The target was a ferritin from Murinae, the Old World rats and mice, possibly a single domain of it: MGPKRRKPIPEEALAFIHRVACMQMNLSDAYMFLACLYSDDTTMTSFGAYSQDKASMKWSCAKNILAYITERGNKVCIPEIQRPEIDTHSCLQCAMAILNMENELTEILHDLQDVALTVKDNTTITFTKELIYSQRRNEDRLAWEIVELKRKEELAQKENDKNKRRLKGTRKKPRR

The starting design was a 67-residue minibinder: MERPISKKQERIFKQLIQRVIELMKFENEDASKESIVEKAQSYADKFGFSPKQKKRFLKFIEEFLKQ

Structure prediction before any mutation:
């Protein structure tokens, strides 16, 4: 009964697990980049705080994935940290770019689920289900943040339009 | 004497340092002060920190590691 451990993760599943960990780290860096970029913007305080919190959560998830690999006795392959390739013209555009990355991660997670089922690695199947559940919540939360960003942009535009009308002497009639 | 960093920037710097240390732990690398500083500077370069931001970050790393 010595130190017999579970079999190592089959190589095909392990490759996808490393891709998931890498994508979690890339997402963490993207959120952190936004937190850094908008840290002094008083109009973006809520999104900046969200970005920083999400960067932390993604990093924790990546760590848990790497720990899982080590626990199974496999070698960990740490990807080199890369600068995010996000067009930062607006907070809304950044959030939508991150949502595209989150959607890509969801696709990779489903591929991992399929591979884990094919190789019958029950522990990876269970681990992947937990990741997919968490990922759905991540996408839902970001979609809500995007709705809030759109609402804030609409309110700012309305205030600008109102100020322009006052400067021109034009009064906007209330809508019913 | 430079201004103190903001609470927001402090949280970000802590997060970045913790990431570096944890990556080194996973790679079984030496966690010496010099190694941590070198990795953190490489990380900051990849995020495009300005020279001013790099100076602030380096100062913060040195203070953080004195604990």
């Amino acid at each position: 009964m010595g130190p017999k451990r579970r079999k190592p993760i089959p190589e095909e599943a392990l490759a996808f697990i490393h891709r998931v960990a890498c994508m979690q780290m890339n997402l963490s860096d993207a959120y952190m980049f936004l937190a850094c970029l908008y840290s002094d913007d008083t109009t973006m305080t809520s999104f900046g705080a969200y970005s920083q919190d999400k960067a932390s959560m993604k990093w924790s998830c990546a760590k848990n994935i790497l720990a899982y690999i080590t626990e199974r006795g496999n070698k960990v392959c740490i990807p080199e940290i890369q600068r995010p390739e996000i067009d930062t013209h607006s907070c809304l555009q950044c959030a939508m770019a991150i949502l595209n990355m989150e959607n890509e991660l969801t696709e990779i997670l489903h591929d991992l689920q399929d591979v884990a089922l094919t190789v019958k690695d029950n522990t990876t199947i269970t681990f992947t289900k937990e990741l997919i559940y968490s990922q759905r919540r991540n996408e839902d939360r970001l979609a809500w943040e995007i709705v809030e960003l759109k609402r804030k942009e609409e309110l700012a535009q309305k205030e600008n339009d109102k100020n322009k009308r006052r400067l021109k002497g034009t009064r906007k009639k209330p809508r019913r | 004497m430079e201004r103190p960093i903001s609470k927001k920037q402090e949280r970000i710097f802590k997060q970045l340092i913790q990431r570096v240390i944890e990556l080194m732990k996973f790679e079984n690398e030496d966690a010496s002060k010099e190694s941590i500083v070198e990795k953190a500077q490489s990380y900051a370069d990849k995020f495009g920190f300005s020279p001013k931001q790099k100076k602030r970050f380096l100062k913060f790393i040195e203070e953080f590691l004195k604990q």

The site was a largely helical surface of the target, with nonpolar Met32, Trp59, Leu66, Ile78 and Ile81 lying among charged Asp29 and Lys63. The binder met it with helix 1, from Lys8 to Glu27, and with Tyr43, Lys46 and Phe47 of helix 2. All structures and binding outcomes were computed, not measured. Each round mutated the parent, meaning the best binder up to that point.

## Round 1: Gln15Lys + Arg19Trp

In helix 1, Gln15 rested on target Met32. Arg19 hydrogen-bonded to target Ser28, formed a salt bridge with Asp29 and lay against Met32 and Trp59. The variant was predicted to be far less able to bind, and it was not kept.

No reliable pose emerged. A bulky, neutral tryptophan could not replace the salt bridge, a plausible cause, though Lys15 may have contributed.

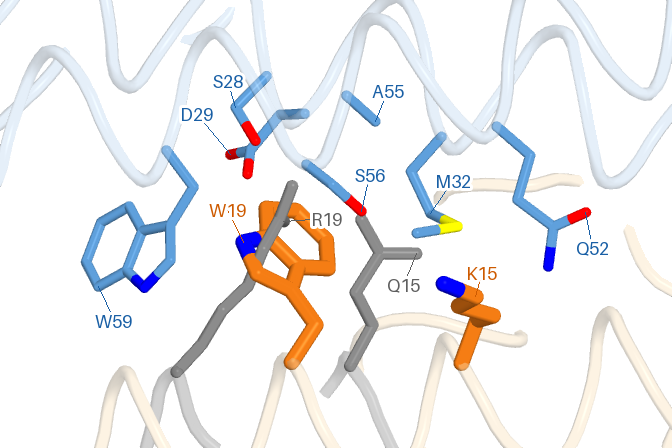
Gln15Lys + Arg19Trp near target Ser28, Asp29, Met32 and Trp59, with old side chains in gray, new ones in orange and target residues in blue. In every panel, a dashed line is a polar contact in that particular model; the description keeps to bonds found in a majority of the models.

## Round 2: Gln15Ser + Phe26Ala

Gln15 touched target Met32, while Phe26, farther along helix 1, lay against target Lys63, Leu66 and Ile78. The pair weakened predicted binding, so the parent stayed.

The binder could not be placed with confidence. Both side chains had shrunk, probably leaving nonpolar target surface uncovered, but their effects could not be separated.

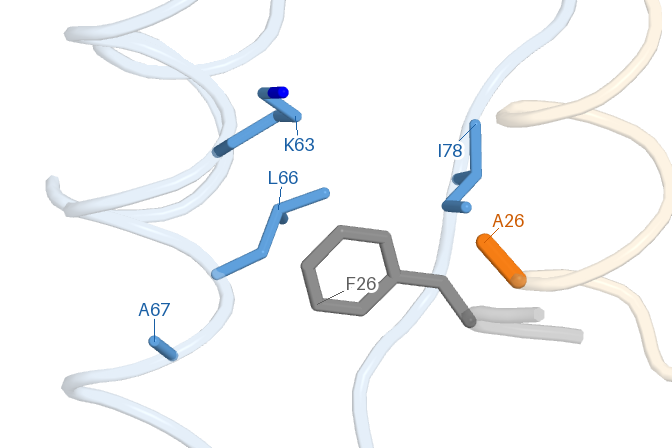
Phe26Ala beside target Lys63, Leu66 and Ile78.

## Round 3: Leu16Gln

Leu16 of helix 1 only grazed target Met32. The computed call for Leu16Gln was a loss, and the mutation was dropped.

The complex had no dependable model, and so slight a contact hardly explained the result. Leucine may have supported the binder's own helix packing, a job poorly suited to a polar amide.

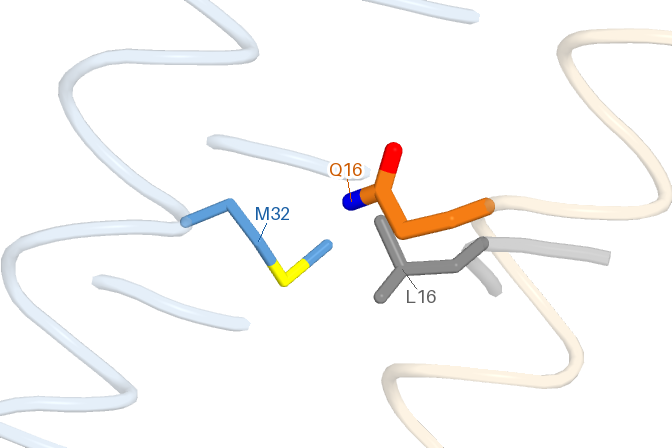
Leu16Gln next to target Met32.

## Round 4: Glu22Leu + Leu23Tyr

In helix 1, Glu22 hydrogen-bonded to target Trp59 and formed a salt bridge with Lys63. Leu23 sat against target Trp59 and Ile81. The variant was modelled as a weaker binder than the parent and was discarded.

Its position on the target was uncertain. Leucine could make neither of the glutamate's polar bonds, and tyrosine may have crowded its neighbors. Either could have been responsible.

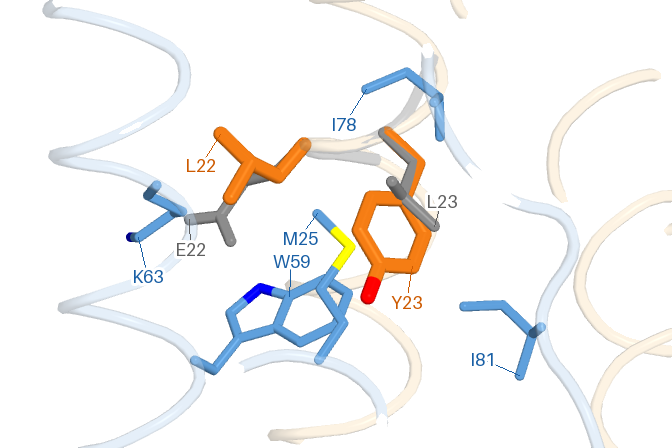
Glu22Leu + Leu23Tyr, laid onto the parent's pose, near target Trp59, Lys63 and Ile81.

## Round 5: Arg11Lys + Phe26Tyr

Arg11 of helix 1 just brushed target Gln52, and Phe26 covered target Lys63, Leu66 and Ile78. In predicted binding, the result was near parity with the parent, which was retained.

Lys11 settled against Gln52. Tyr26 kept Leu66 and Ile78 but left Lys63, and binder Lys46 no longer packed against target Ile81. Preserving the charge at one position and the ring at the other probably kept the effect small.

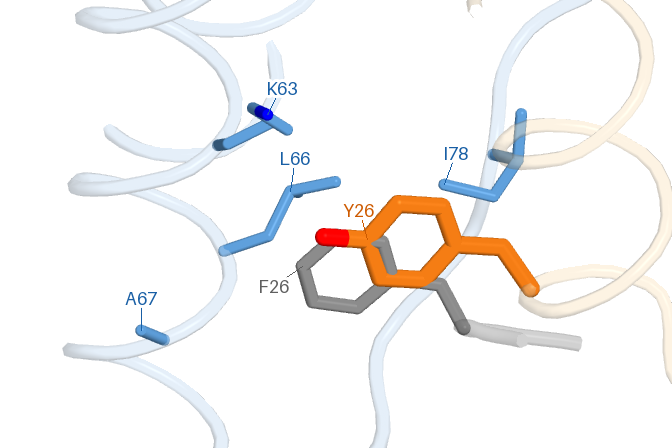
Phe26Tyr beside target Lys63, Leu66 and Ile78.

## Round 6: Leu16Gln + Tyr43Asn

Leu16 lay at the edge of target Met32. Tyr43, in helix 2, hydrogen-bonded to target Asp29 and leaned on Ile81. The variant was expected to be less able to bind and was set aside.

No trustworthy arrangement was found. Leu16Gln had already been unfavorable alone, so this round said little about Asn43.

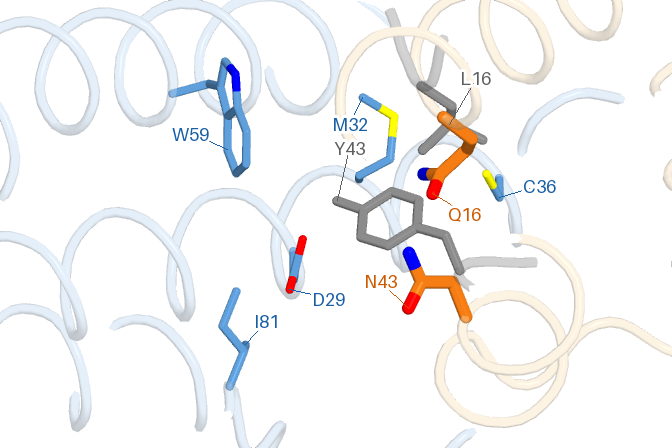
Leu16Gln + Tyr43Asn near target Asp29, Met32 and Ile81.

## Round 7: Gln15Tyr + Glu22His

Gln15 contacted target Met32, and Glu22 made its polar bonds to target Trp59 and Lys63. Together the mutations weakened computed binding, and neither was kept.

The binder shifted. Tyr15 stayed on Met32 and hydrogen-bonded to target Ser28 and Asp29, while His22 merely rested against Trp59 and Lys63. Binder Phe26 moved off Lys63 and onto target Ala67 and Val76. The new hydrogen bonds apparently did not make up for the lost glutamate bonds or the displacement, though neither mutation was tested alone.

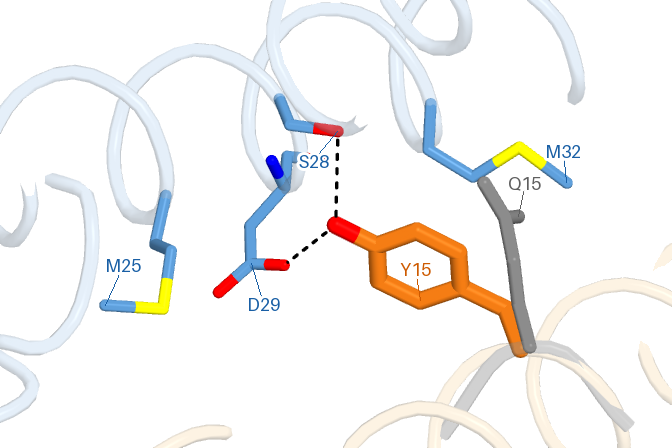
Gln15Tyr near target Ser28, Asp29 and Met32, with the parent laid onto the new pose.

## Round 8: Phe26Ser + Phe47Asp

Phe26 lay on target Lys63, Leu66 and Ile78, and Phe47 of helix 2 on target Asp29, Met32, Phe33 and Pro84. The predicted call was a loss, leaving the parent in place.

The modelling gave no convincing pose. Small polar groups had replaced both rings, and Asp47 would have put a negative charge near target Asp29. Lost packing and repulsion were both plausible causes.

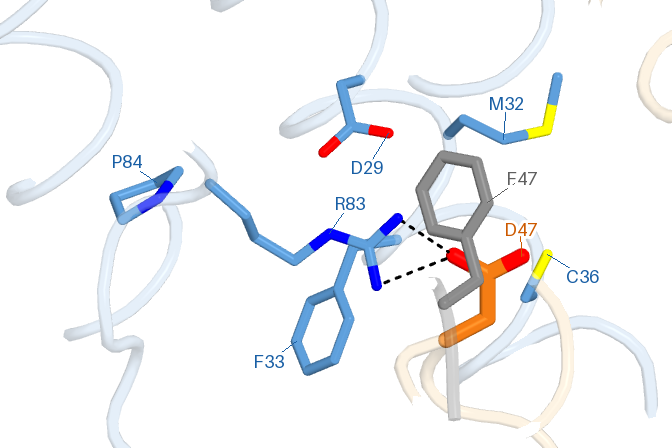
Phe47Asp near target Asp29, Met32, Phe33 and Pro84.

## Round 9: Glu27Trp + Lys46Arg

Glu27 of helix 1 touched target Ile78. Lys46 of helix 2 formed a salt bridge with target Glu80, packed against Ile81 and hydrogen-bonded to its backbone. The variant was about equal to the parent in predicted binding and was not adopted.

Trp27 bonded to the backbone of target Ile78 and lay over Pro79 and Glu80. Arg46 moved the salt bridge to target Asp29, kept the Ile81 backbone bond and added a backbone hydrogen bond with Arg83. Binder Phe26 reached target Met25, but binder Ile12 lost target Cys36 and binder Tyr43 lost Ile81. Gains and losses seemed to cancel.

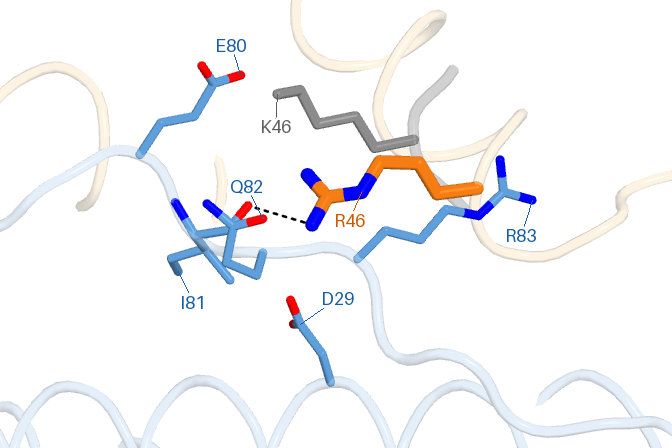
Lys46Arg among target Asp29, Glu80, Ile81 and Arg83.

## Round 10: Ile12Leu

Ile12 of helix 1 nestled against target Met32, Ala35 and Cys36. When binding was modelled, Ile12Leu came out roughly level with the parent, which stayed.

Leu12 kept those contacts and also reached target Gln52. This nonpolar patch apparently accepted either branching pattern in a side chain of that size.

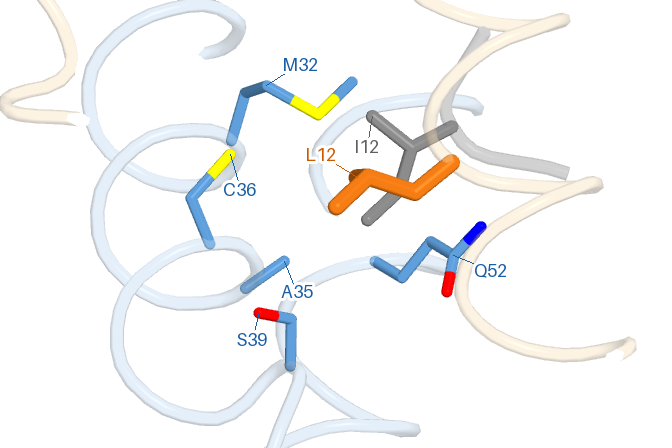
Ile12Leu against target Met32, Ala35, Cys36 and Gln52.

## Round 11: Tyr43Phe

Tyr43 offered a hydrogen bond to target Asp29 and packed against Ile81. Removing its hydroxyl was predicted to leave the binder about as able to bind, and the parent was unchanged.

Phe43 stayed on Ile81, while binder Lys46 picked up a salt bridge with Asp29. The hydroxyl seemed dispensable, perhaps because the carboxylate found another partner.

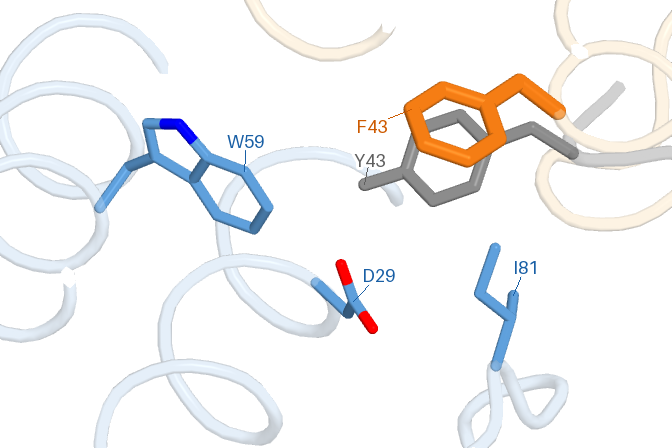
Tyr43Phe near target Asp29 and Ile81.

## Round 12: Arg19Lys + Phe47Ile

Arg19 bonded to target Ser28 and Asp29 and lay against Met32 and Trp59. Phe47 touched target Asp29, Met32, Phe33 and Pro84. The pair strengthened predicted binding and became the new parent.

Lys19 kept the Ser28 hydrogen bond, the Asp29 salt bridge and the Trp59 contact, while Ile47 touched only Asp29. Binder Ile12 gained target Gln52, binder Tyr43 packed against Asp29, and binder Arg56 formed a salt bridge with target Asp40, although binder Lys46 lost its packing on Ile81. Smaller side chains may have let the binder seat better, but neither mutation could be credited alone.

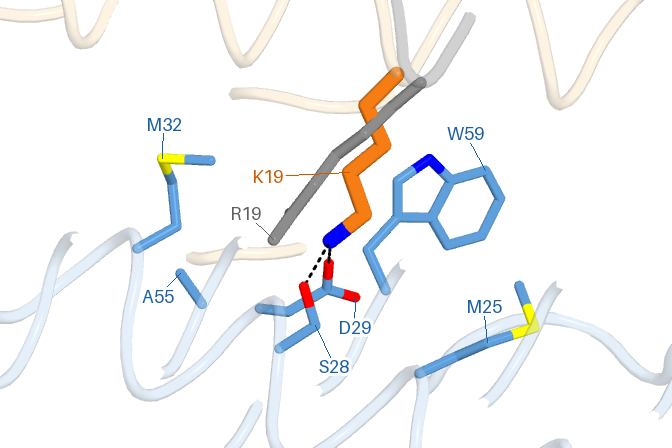
Arg19Lys near target Ser28, Asp29, Met32 and Trp59.

## Round 13: Leu23Ala

In the new parent, Leu23 rested on target Trp59. The modelled call for Leu23Ala was a loss, so leucine was retained.

Ala23 still touched Trp59, but a methyl group probably covered too little of the broad indole ring.

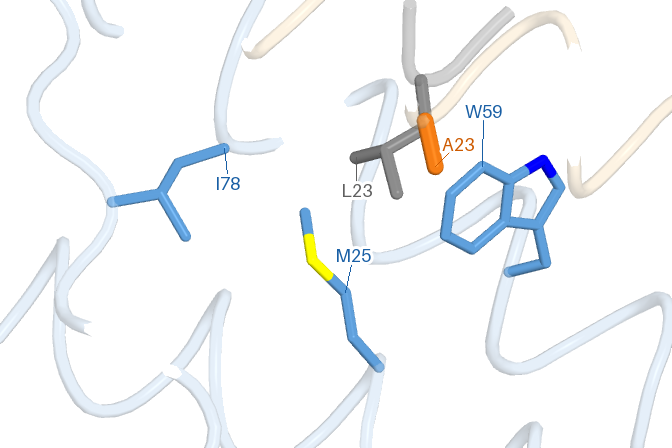
Leu23Ala beside target Trp59.

## Round 14: Gln15Met

Gln15 lay on target Met32 and, in this parent, hydrogen-bonded to Gln52. Gln15Met was computed to be a stronger binder and was carried forward.

Met15 gave up the hydrogen bond and stretched across target Met32, Gln52, Ala55 and Ser56. Binder Ile47 also reached Met32, and binder Gln53 reached target Cys36. A flexible, nonpolar chain probably fitted this surface better than the amide. Lysine, serine and tyrosine here had all appeared in less favored variants, though always alongside another mutation.

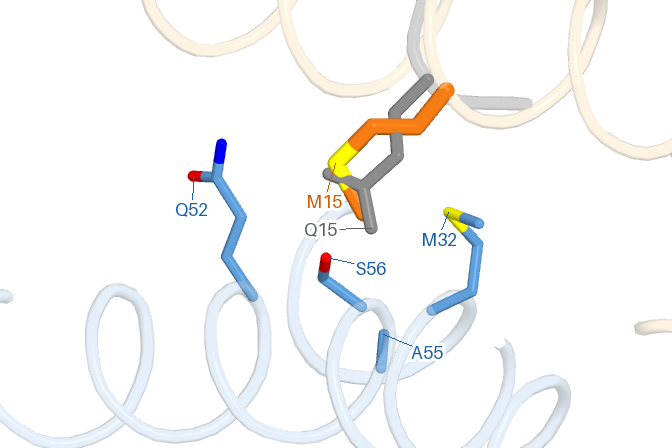
Gln15Met against target Met32, Gln52, Ala55 and Ser56.

## Round 15: Lys19Asp

Lys19 hydrogen-bonded to target Ser28, paired with Asp29 and lay along Trp59. For predicted binding, the result was a large loss relative to the parent, and lysine stayed.

The binder no longer had a well-defined placement. Aspartate probably turned attraction to Asp29 into repulsion and was too short to cover Trp59. This agreed with round 1, where the positive charge had also been removed.

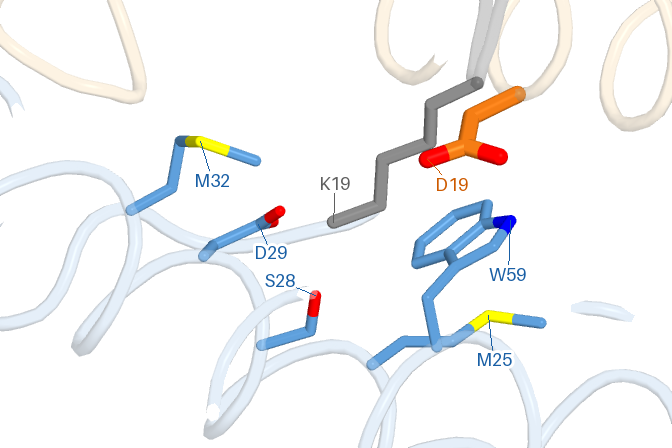
Lys19Asp near target Ser28, Asp29 and Trp59.

## Round 16: Lys8Gln + Phe26Tyr

Lys8, early in helix 1, touched target Ser39, and Phe26 lay against target Lys63, Leu66 and Ile78. The variant was predicted to be better able to bind, and both mutations were kept.

Gln8 stayed on Ser39 and added a hydrogen bond to the backbone of target Gly48. Tyr26 held Leu66 and Ile78 but left Lys63. Its presence in the neutral variant of round 5 hinted that Gln8 mattered more, but the background differed and neither mutation was isolated.

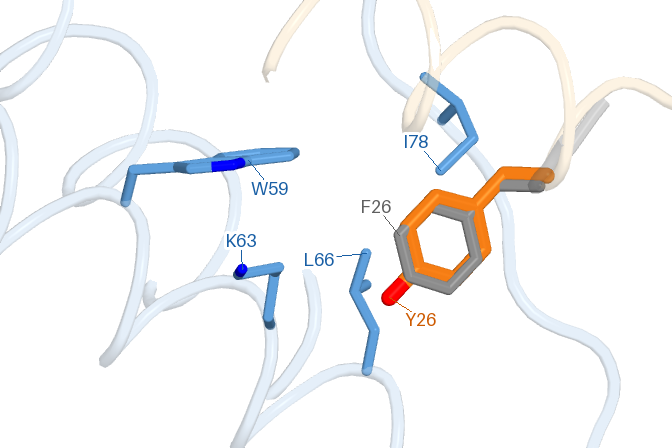
Phe26Tyr near target Trp59, Lys63, Leu66 and Ile78.

## The resulting design

The best design was Lys8Gln + Gln15Met + Arg19Lys + Phe26Tyr + Phe47Ile, with a confidently modelled interface and far better predicted binding than the start: MERPISKQQERIFKMLIQKVIELMKYENEDASKESIVEKAQSYADKIGFSPKQKKRFLKFIEEFLKQ

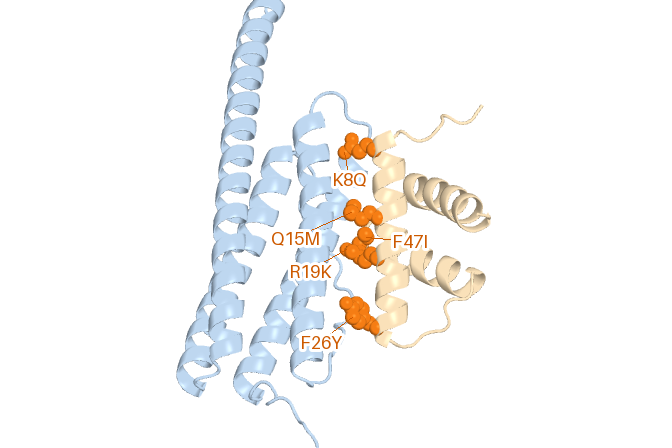
The whole final complex, with the target in pale blue, the binder in pale orange and side chains that differ from the start as orange spheres.

## What the target wanted

The predictions favored an interface carried by binder helix 1. Its clearest need was a long, positively charged side chain at position 19, facing target Ser28, Asp29 and Trp59. Around it, they favored nonpolar packing: isoleucine or leucine at 12 and methionine at 15 over target Met32, leucine at 16, and leucine at 23 on target Trp59.

On evidence from paired mutations only, they also favored glutamate at binder position 22 for target Trp59 and Lys63, an aromatic ring at 26 for target Leu66 and Ile78, and glutamine at 8 near the target's Gly48 backbone. In helix 2, either tyrosine or phenylalanine served at 43, and isoleucine at 47 accompanied a predicted gain.

The changes to avoid were an acid at binder position 19, glutamine at 16 and alanine at 23. Less certainly, the predictions disfavored tryptophan at 19, loss of the acid at 22, small residues at 26 and an acid at 47.